# Side-chain swaps in a minibinder for a STAS/SEC14 domain-containing protein

The target is a STAS/SEC14 domain-containing protein from Flammeovirgaceae.

Target sequence: MLENLNTLKSNPNYKISRERKSNIIIMEFIGDISDEIYKEIWITSANLANEYHANKFILDQTGIGKVNFKSRSWAVLIFFPSLKKRLGTNVAGAVITSKQLIHKSGVQYLMQAFKKFTGYQVNISPSYQEAIEWLGSFD

Starting binder sequence: MSEKEKIVKDFFKQVDEVVEKEGMENNPDVKENKKLIEKSAKNLEKQKERSPKELKEALELSLKLQKDFVKEAKEEEEKQ

Modelled complex:
Amino acid sequence: MLENLNTLKSNPNYKISRERKSNIIIMEFIGDISDEIYKEIWITSANLANEYHANKFILDQTGIGKVNFKSRSWAVLIFFPSLKKRLGTNVAGAVITSKQLIHKSGVQYLMQAFKKFTGYQVNISPSYQEAIEWLGSFD
Amino acid sequence: MSEKEKIVKDFFKQVDEVVEKEGMENNPDVKENKKLIEKSAKNLEKQKERSPKELKEALELSLKLQKDFVKEAKEEEEKQ
Repeated sequence: MLENLNTLKSNPNYKISRERKSNIIIMEFIGDISDEIYKEIWITSANLANEYHANKFILDQTGIGKVNFKSRSWAVLIFFPSLKKRLGTNVAGAVITSKQLIHKSGVQYLMQAFKKFTGYQVNISPSYQEAIEWLGSFD
Repeated sequence: MSEKEKIVKDFFKQVDEVVEKEGMENNPDVKENKKLIEKSAKNLEKQKERSPKELKEALELSLKLQKDFVKEAKEEEEKQ
């Protein structure tokens, strides 16, 4: 049940929300995402996590379309290496993705880079309910 | 030069070899991505908490991703 959900920022390409009961920042990626919007999603979500003292994330990629390799490269090379300084070490993320995205070769390596650069716990979850349950065990 | 400087120089050489192998030296997106690579490697080198071993491991993982990114750029260019 998502009745404790606050929308923090929204536009046609993303929605950032907070699940208040467990203090989870939820990042929805919607459609084709430009390089500028991709950076905005990540930077804004990290800033909101700091504002709300949140250390739990859901990344909903089920509606994601095209993301240019330059955006993925920026994440790996610039943003993910910066996350420890931004958020500290005690952070977990649950990724909700489609079967098609799971099978793309680049997605697996991007998750490996995220784990390697941050040390964060990351899990692929098939649904919001399972993501919230898994994050509830984190601490 | 320091151990970290040698690691970064080796990484740049490996990236250049990946780009050259695919014939993508002159692709505008690959050139722009190389600027990001240079910025990232310099920032990682400056992180005092990151040992030379940790730096090398991070750059090796990045190299694997760069191989995939260059091939993706090549495929997009061939569609034009």

All structures and binding effects here are model predictions, and experiments might show something different.

1. The swap S40D sends computed binding far down. In the starting design, S40 on the binder's helix 2 lies against target L77 and hydrogen-bonds to its backbone. With aspartate there, no reliable bound arrangement emerges. A charged carboxylate cannot donate a hydrogen bond as serine can, and is costly to bury beside a leucine, which may account for the loss.

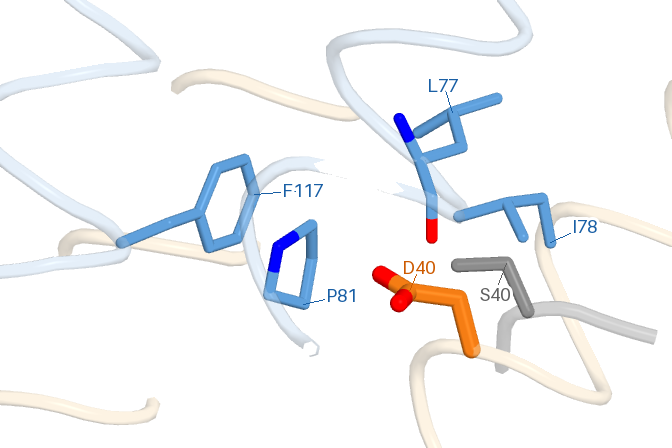
S40D, with the old side chain in gray, the new one in orange, and target L77, I78, P81 and F117 in blue. These views use one predicted model apiece and draw its polar contacts as dashes; the description keeps to bonds found in a majority of the models.

2. With E32I, predicted affinity decreases relative to the start. Binder E32, also on helix 2, forms a salt bridge with target K70, which the uncharged isoleucine cannot make. Losing that pairing is a plausible cause, although the candidate's placement is too uncertain to show what the new side chain does.

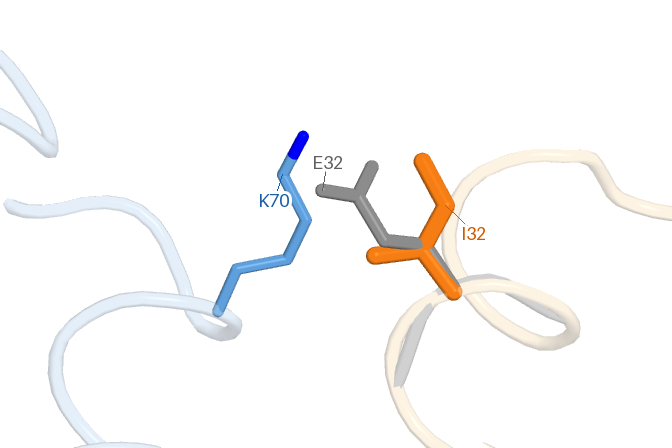
E32I and target K70, with the candidate laid onto the earlier design's pose.

3. The double swap L36G/L61P is predicted to be severely damaging. Binder L36 on helix 2 rests against target W74, while L61 on helix 3 meets target A113 and K116. The candidate has no dependable bound structure. Glycine removes a side chain and loosens a helix, and proline interrupts helical hydrogen bonding, so either swap or both could be responsible.

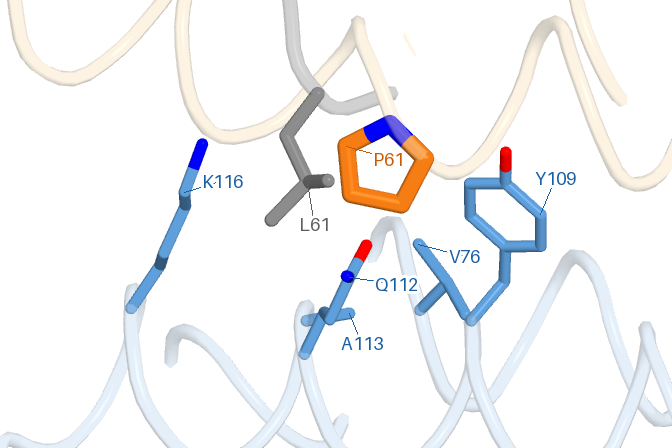
L61P with target V76, Y109, Q112, A113 and K116.

4. Predicted affinity is much lower for L65D. Binder L65, on helix 3, sits against target V76 and Y109, and the aspartate version cannot be placed with confidence. This largely nonpolar patch probably offers little to compensate a carboxylate for the water it would shed.

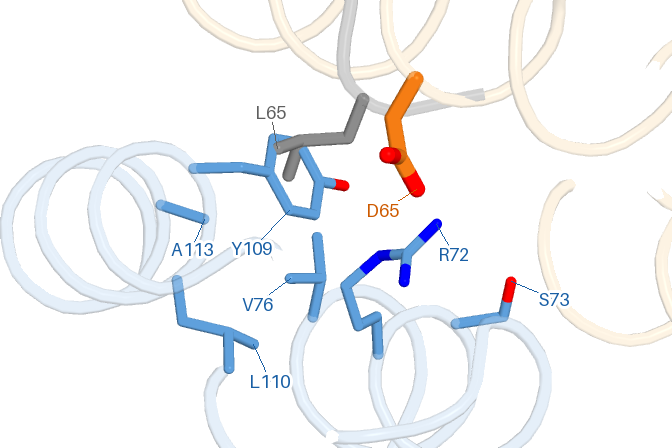
L65D with target R72, S73, V76, Y109, L110 and A113.

5. N33L/A73M is predicted to be tolerated, with computed binding about unchanged. On binder helix 2, L33 keeps the asparagine's contact with target F69 but lacks its hydrogen bond to target S73. On helix 3, A73 also touches target F69, whereas M73 finds no lasting partner. Elsewhere, hydrogen bonds appear between binder Q47 and the backbone of target P81, and between the binder's L61 backbone and target Y109, while binder F69 leaves target R72 and S73. Gains and losses may roughly cancel. The starting design remains the running best.

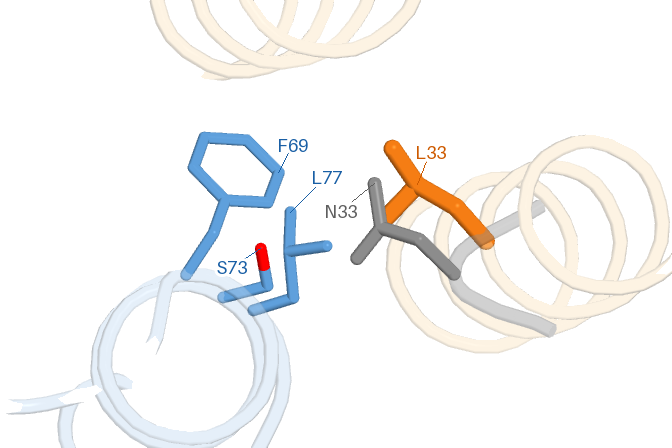
N33L with target F69, S73 and L77.

6. Computed binding goes down with F69W/E72W, both on helix 3. The binder's F69 normally nestles against the target's F69, R72 and S73, and binder E72 forms a salt bridge with target R72. The candidate yields no trustworthy pose. Crowding by the tryptophans and loss of the charge pair are both possible causes, and this comparison cannot separate them.

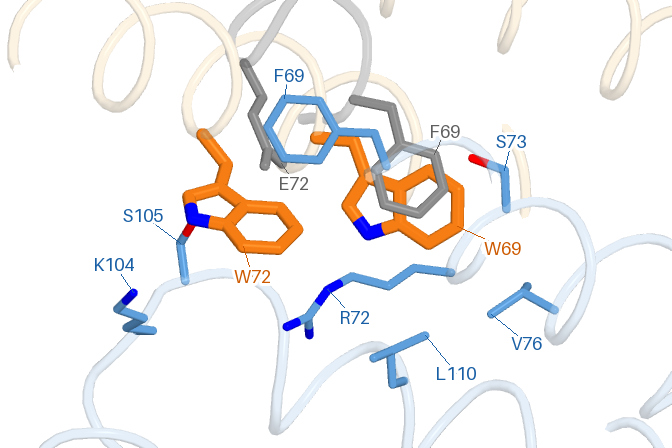
F69W/E72W with target residues including F69, R72, S73 and V76.

7. I37V brings a large increase in predicted affinity. On binder helix 2, I37 presses against target L77, while valine, one carbon smaller, only grazes target S73 and L77. Binder D29 also gains a hydrogen bond to target N68. The smaller side chain may let the helix settle more comfortably, but the contacts do not fully explain so large a gain. This candidate becomes the running best.

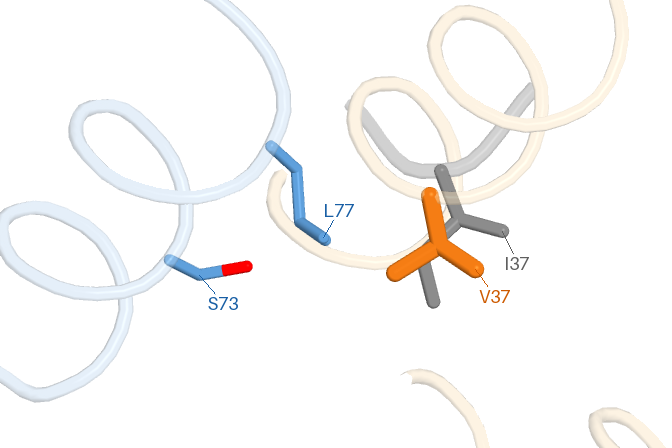
I37V with target S73 and L77.

8. Adding L61F to the running best lowers predicted affinity. Here the leucine on helix 3 contacts target K116, and the phenylalanine reaches target Q112 and A113 as well. Binder V37 now rests on target L77, but D29 loses its hydrogen bond to target N68. The bulkier ring may alter how the binder sits, so that wider local contact does not mean a better overall fit.

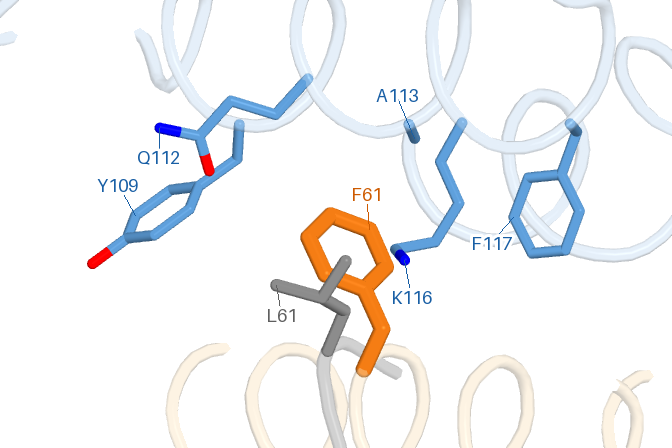
L61F with target Y109, Q112, A113, K116 and F117.

9. For Q66F, computed binding goes down sharply. Binder Q66, on helix 3, only brushes target S73 and L77, yet replacing it leaves no convincing bound structure. A rigid aromatic ring may not fit where the flexible, polar glutamine does. Light contact is no guarantee of spare room.

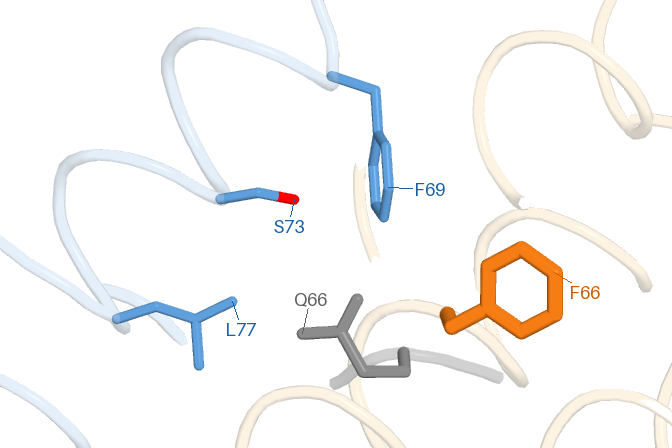
Q66F with target F69, S73 and L77.

10. S62A is predicted to be highly damaging. The serine, on binder helix 3, lightly touches target L77 and F117, and alanine retains only the faint contact with L77. Elsewhere, binder D29 loses its hydrogen bond to target N68, and binder N33 and K39 come away from target F69 and I78, respectively. New contacts, such as binder L65 with target V76, evidently do not compensate. Alanine may fill this site too poorly to hold the helices in place, though the local change explains little.

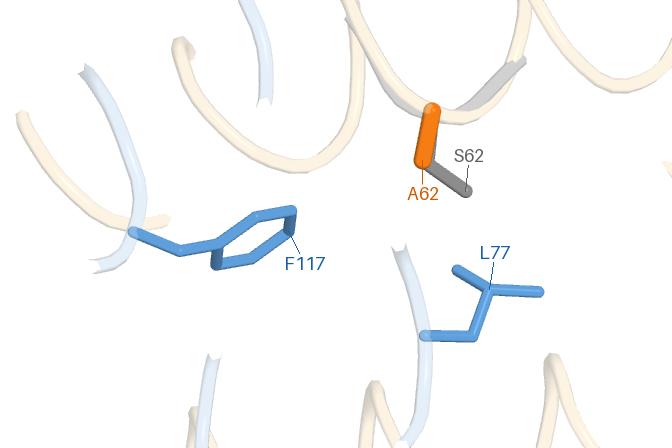
S62A with target L77 and F117.

11. Predicted affinity decreases with N33L/A58M. Binder N33 touches target F69 and hydrogen-bonds to target S73, whereas leucine merely skims target S73 and L77. On helix 3, M58 turns alanine's marginal contact with target K116 and F117 into close packing. Binder R50 gains a hydrogen bond to the backbone of target F117, and D29 loses its bond to target N68. The swaps may pull in opposite directions, but this pair alone cannot show that. Neither is kept at this step.

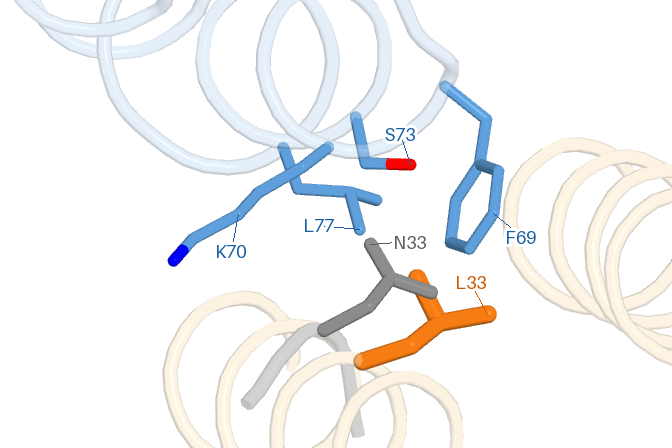
The N33L swap of N33L/A58M, with target F69, K70, S73 and L77.

12. N33L by itself gives far lower predicted affinity than the running best. The hydrogen bond to target S73 disappears, and leucine makes only glancing contact with target F69, S73 and L77. Binder L36 moves from target W74 to S73, and binder D29 again parts from target N68. Asparagine's amide probably suits the serine hydroxyl better than a nonpolar group of similar size does. The neutral result in candidate 5, which has I37 and M73, suggests that the cost depends on the surrounding residues.

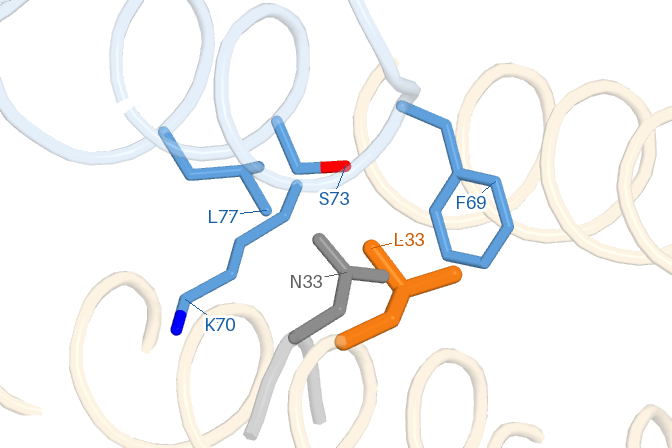
N33L alone, with target F69, K70, S73 and L77.

13. With A58M alone, computed binding goes up. Where alanine scarcely reaches target K116 and F117, methionine lies snugly against both, and binder Q66 gains a hydrogen bond to target S73. A long, flexible, nonpolar side chain seems well matched to the aromatic ring and the hydrocarbon part of the lysine. This also points to N33L as the source of the loss in candidate 11. The running best now carries I37V/A58M.

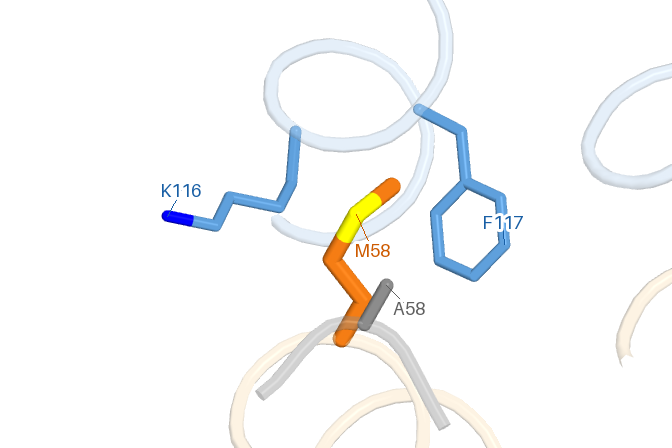
A58M with target K116 and F117.

14. S62V/E72Q, both on helix 3, is predicted to be advantageous. V62 sits firmly against target L77, which serine only grazes. Q72 replaces the salt bridge to target R72 with a hydrogen bond and also contacts target F69. The binder shifts, bringing its L65 against target S73 and L77 and its L61 backbone into a hydrogen bond with target Y109. Binder D29 loses its bond to target N68, so that bond is not required for a predicted gain. Better filling at position 62 would fit the poor result with alanine, but neither swap can be credited separately. Both join the running best.

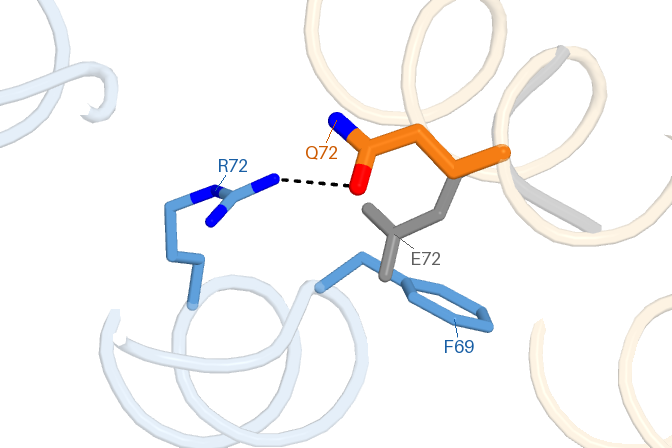
E72Q with target F69 and R72, the old binder laid onto the new pose.

15. Predicted affinity decreases steeply with N33L/L36M on helix 2. Binder position 33 once more trades its hydrogen bond to target S73 for faint contact with S73 and L77. Binder L36 rests on target I78, whereas M36 meets target W74 and L77. On helix 3, binder F69 loses target S73 and Q72 loses target F69, although binder S40 and R50 gain hydrogen bonds to the target backbone. The result agrees with the cost of N33L alone, but the share due to L36M is unknown.

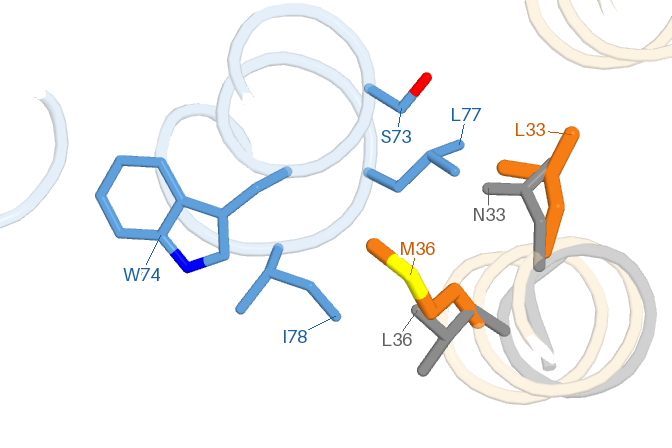
N33L/L36M with target S73, W74, L77 and I78.

16. With D68L/A73W on helix 3, computed binding goes far down. Binder D68 forms a salt bridge with target R72, while leucine instead touches target G106. W73 extends alanine's contact with target F69 to K70. The binder repositions, with E32 replacing D29 as the salt-bridge partner of target K70, and its L61 backbone loses the hydrogen bond to target Y109. The missing charge, the added bulk or both may be at fault, and neither swap is kept.

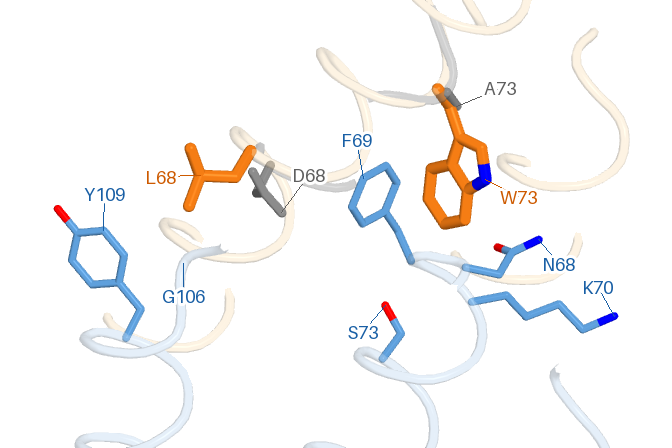
D68L/A73W with target residues including F69, K70, G106 and Y109, the old binder laid onto the new pose.

The best design overall is candidate 14, which carries I37V/A58M/S62V/E72Q. Its predicted affinity is much higher than that of the start, and its interface is modelled with confidence.

Final binder sequence: MSEKEKIVKDFFKQVDEVVEKEGMENNPDVKENKKLVEKSAKNLEKQKERSPKELKEMLELVLKLQKDFVKQAKEEEEKQ

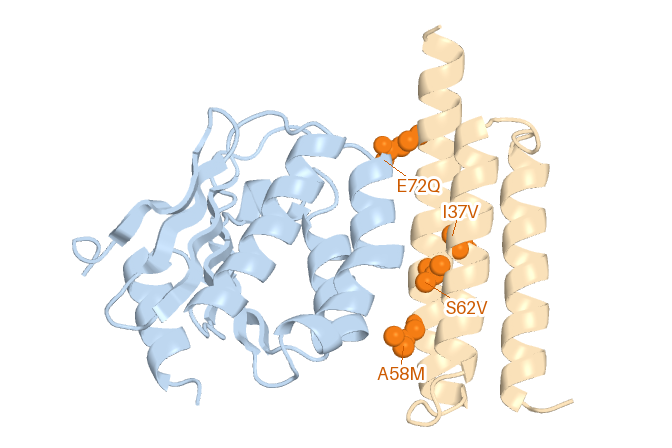
The final complex, with the target in pale blue, the binder in pale orange and the side chains that differ from the start as orange spheres.

The predictions favor a binder whose helices 2 and 3 cover the target's nonpolar surface with carefully sized side chains. Binder V37, V62 and L65 gather around target L77, with L65 also reaching target V76 and Y109, and L36 resting on target I78. Binder L44 and M58 cover target F117, while M58 and L61 lie along target K116. Binder F69 and the small A73 meet the target's F69. The preferred size depends on the site: valine over isoleucine at binder position 37, methionine over alanine at 58, and leucine over phenylalanine at 61.

Around this core, the predictions favor matched polar partners. Binder N33 hydrogen-bonds to target S73, and Q72 to target R72. The acidic binder residues D29, E57 and D68 pair with target K70, K116 and R72, respectively.

The single swaps argue against aspartate at binder positions 40 and 65, phenylalanine at 61 and 66, alanine at 62, isoleucine at 32 and leucine at 33. With less certainty, because they appear only in double swaps, the predictions also disfavor glycine or proline in the contact helices, tryptophan at binder positions 69, 72 and 73, and removal of the charge at 68.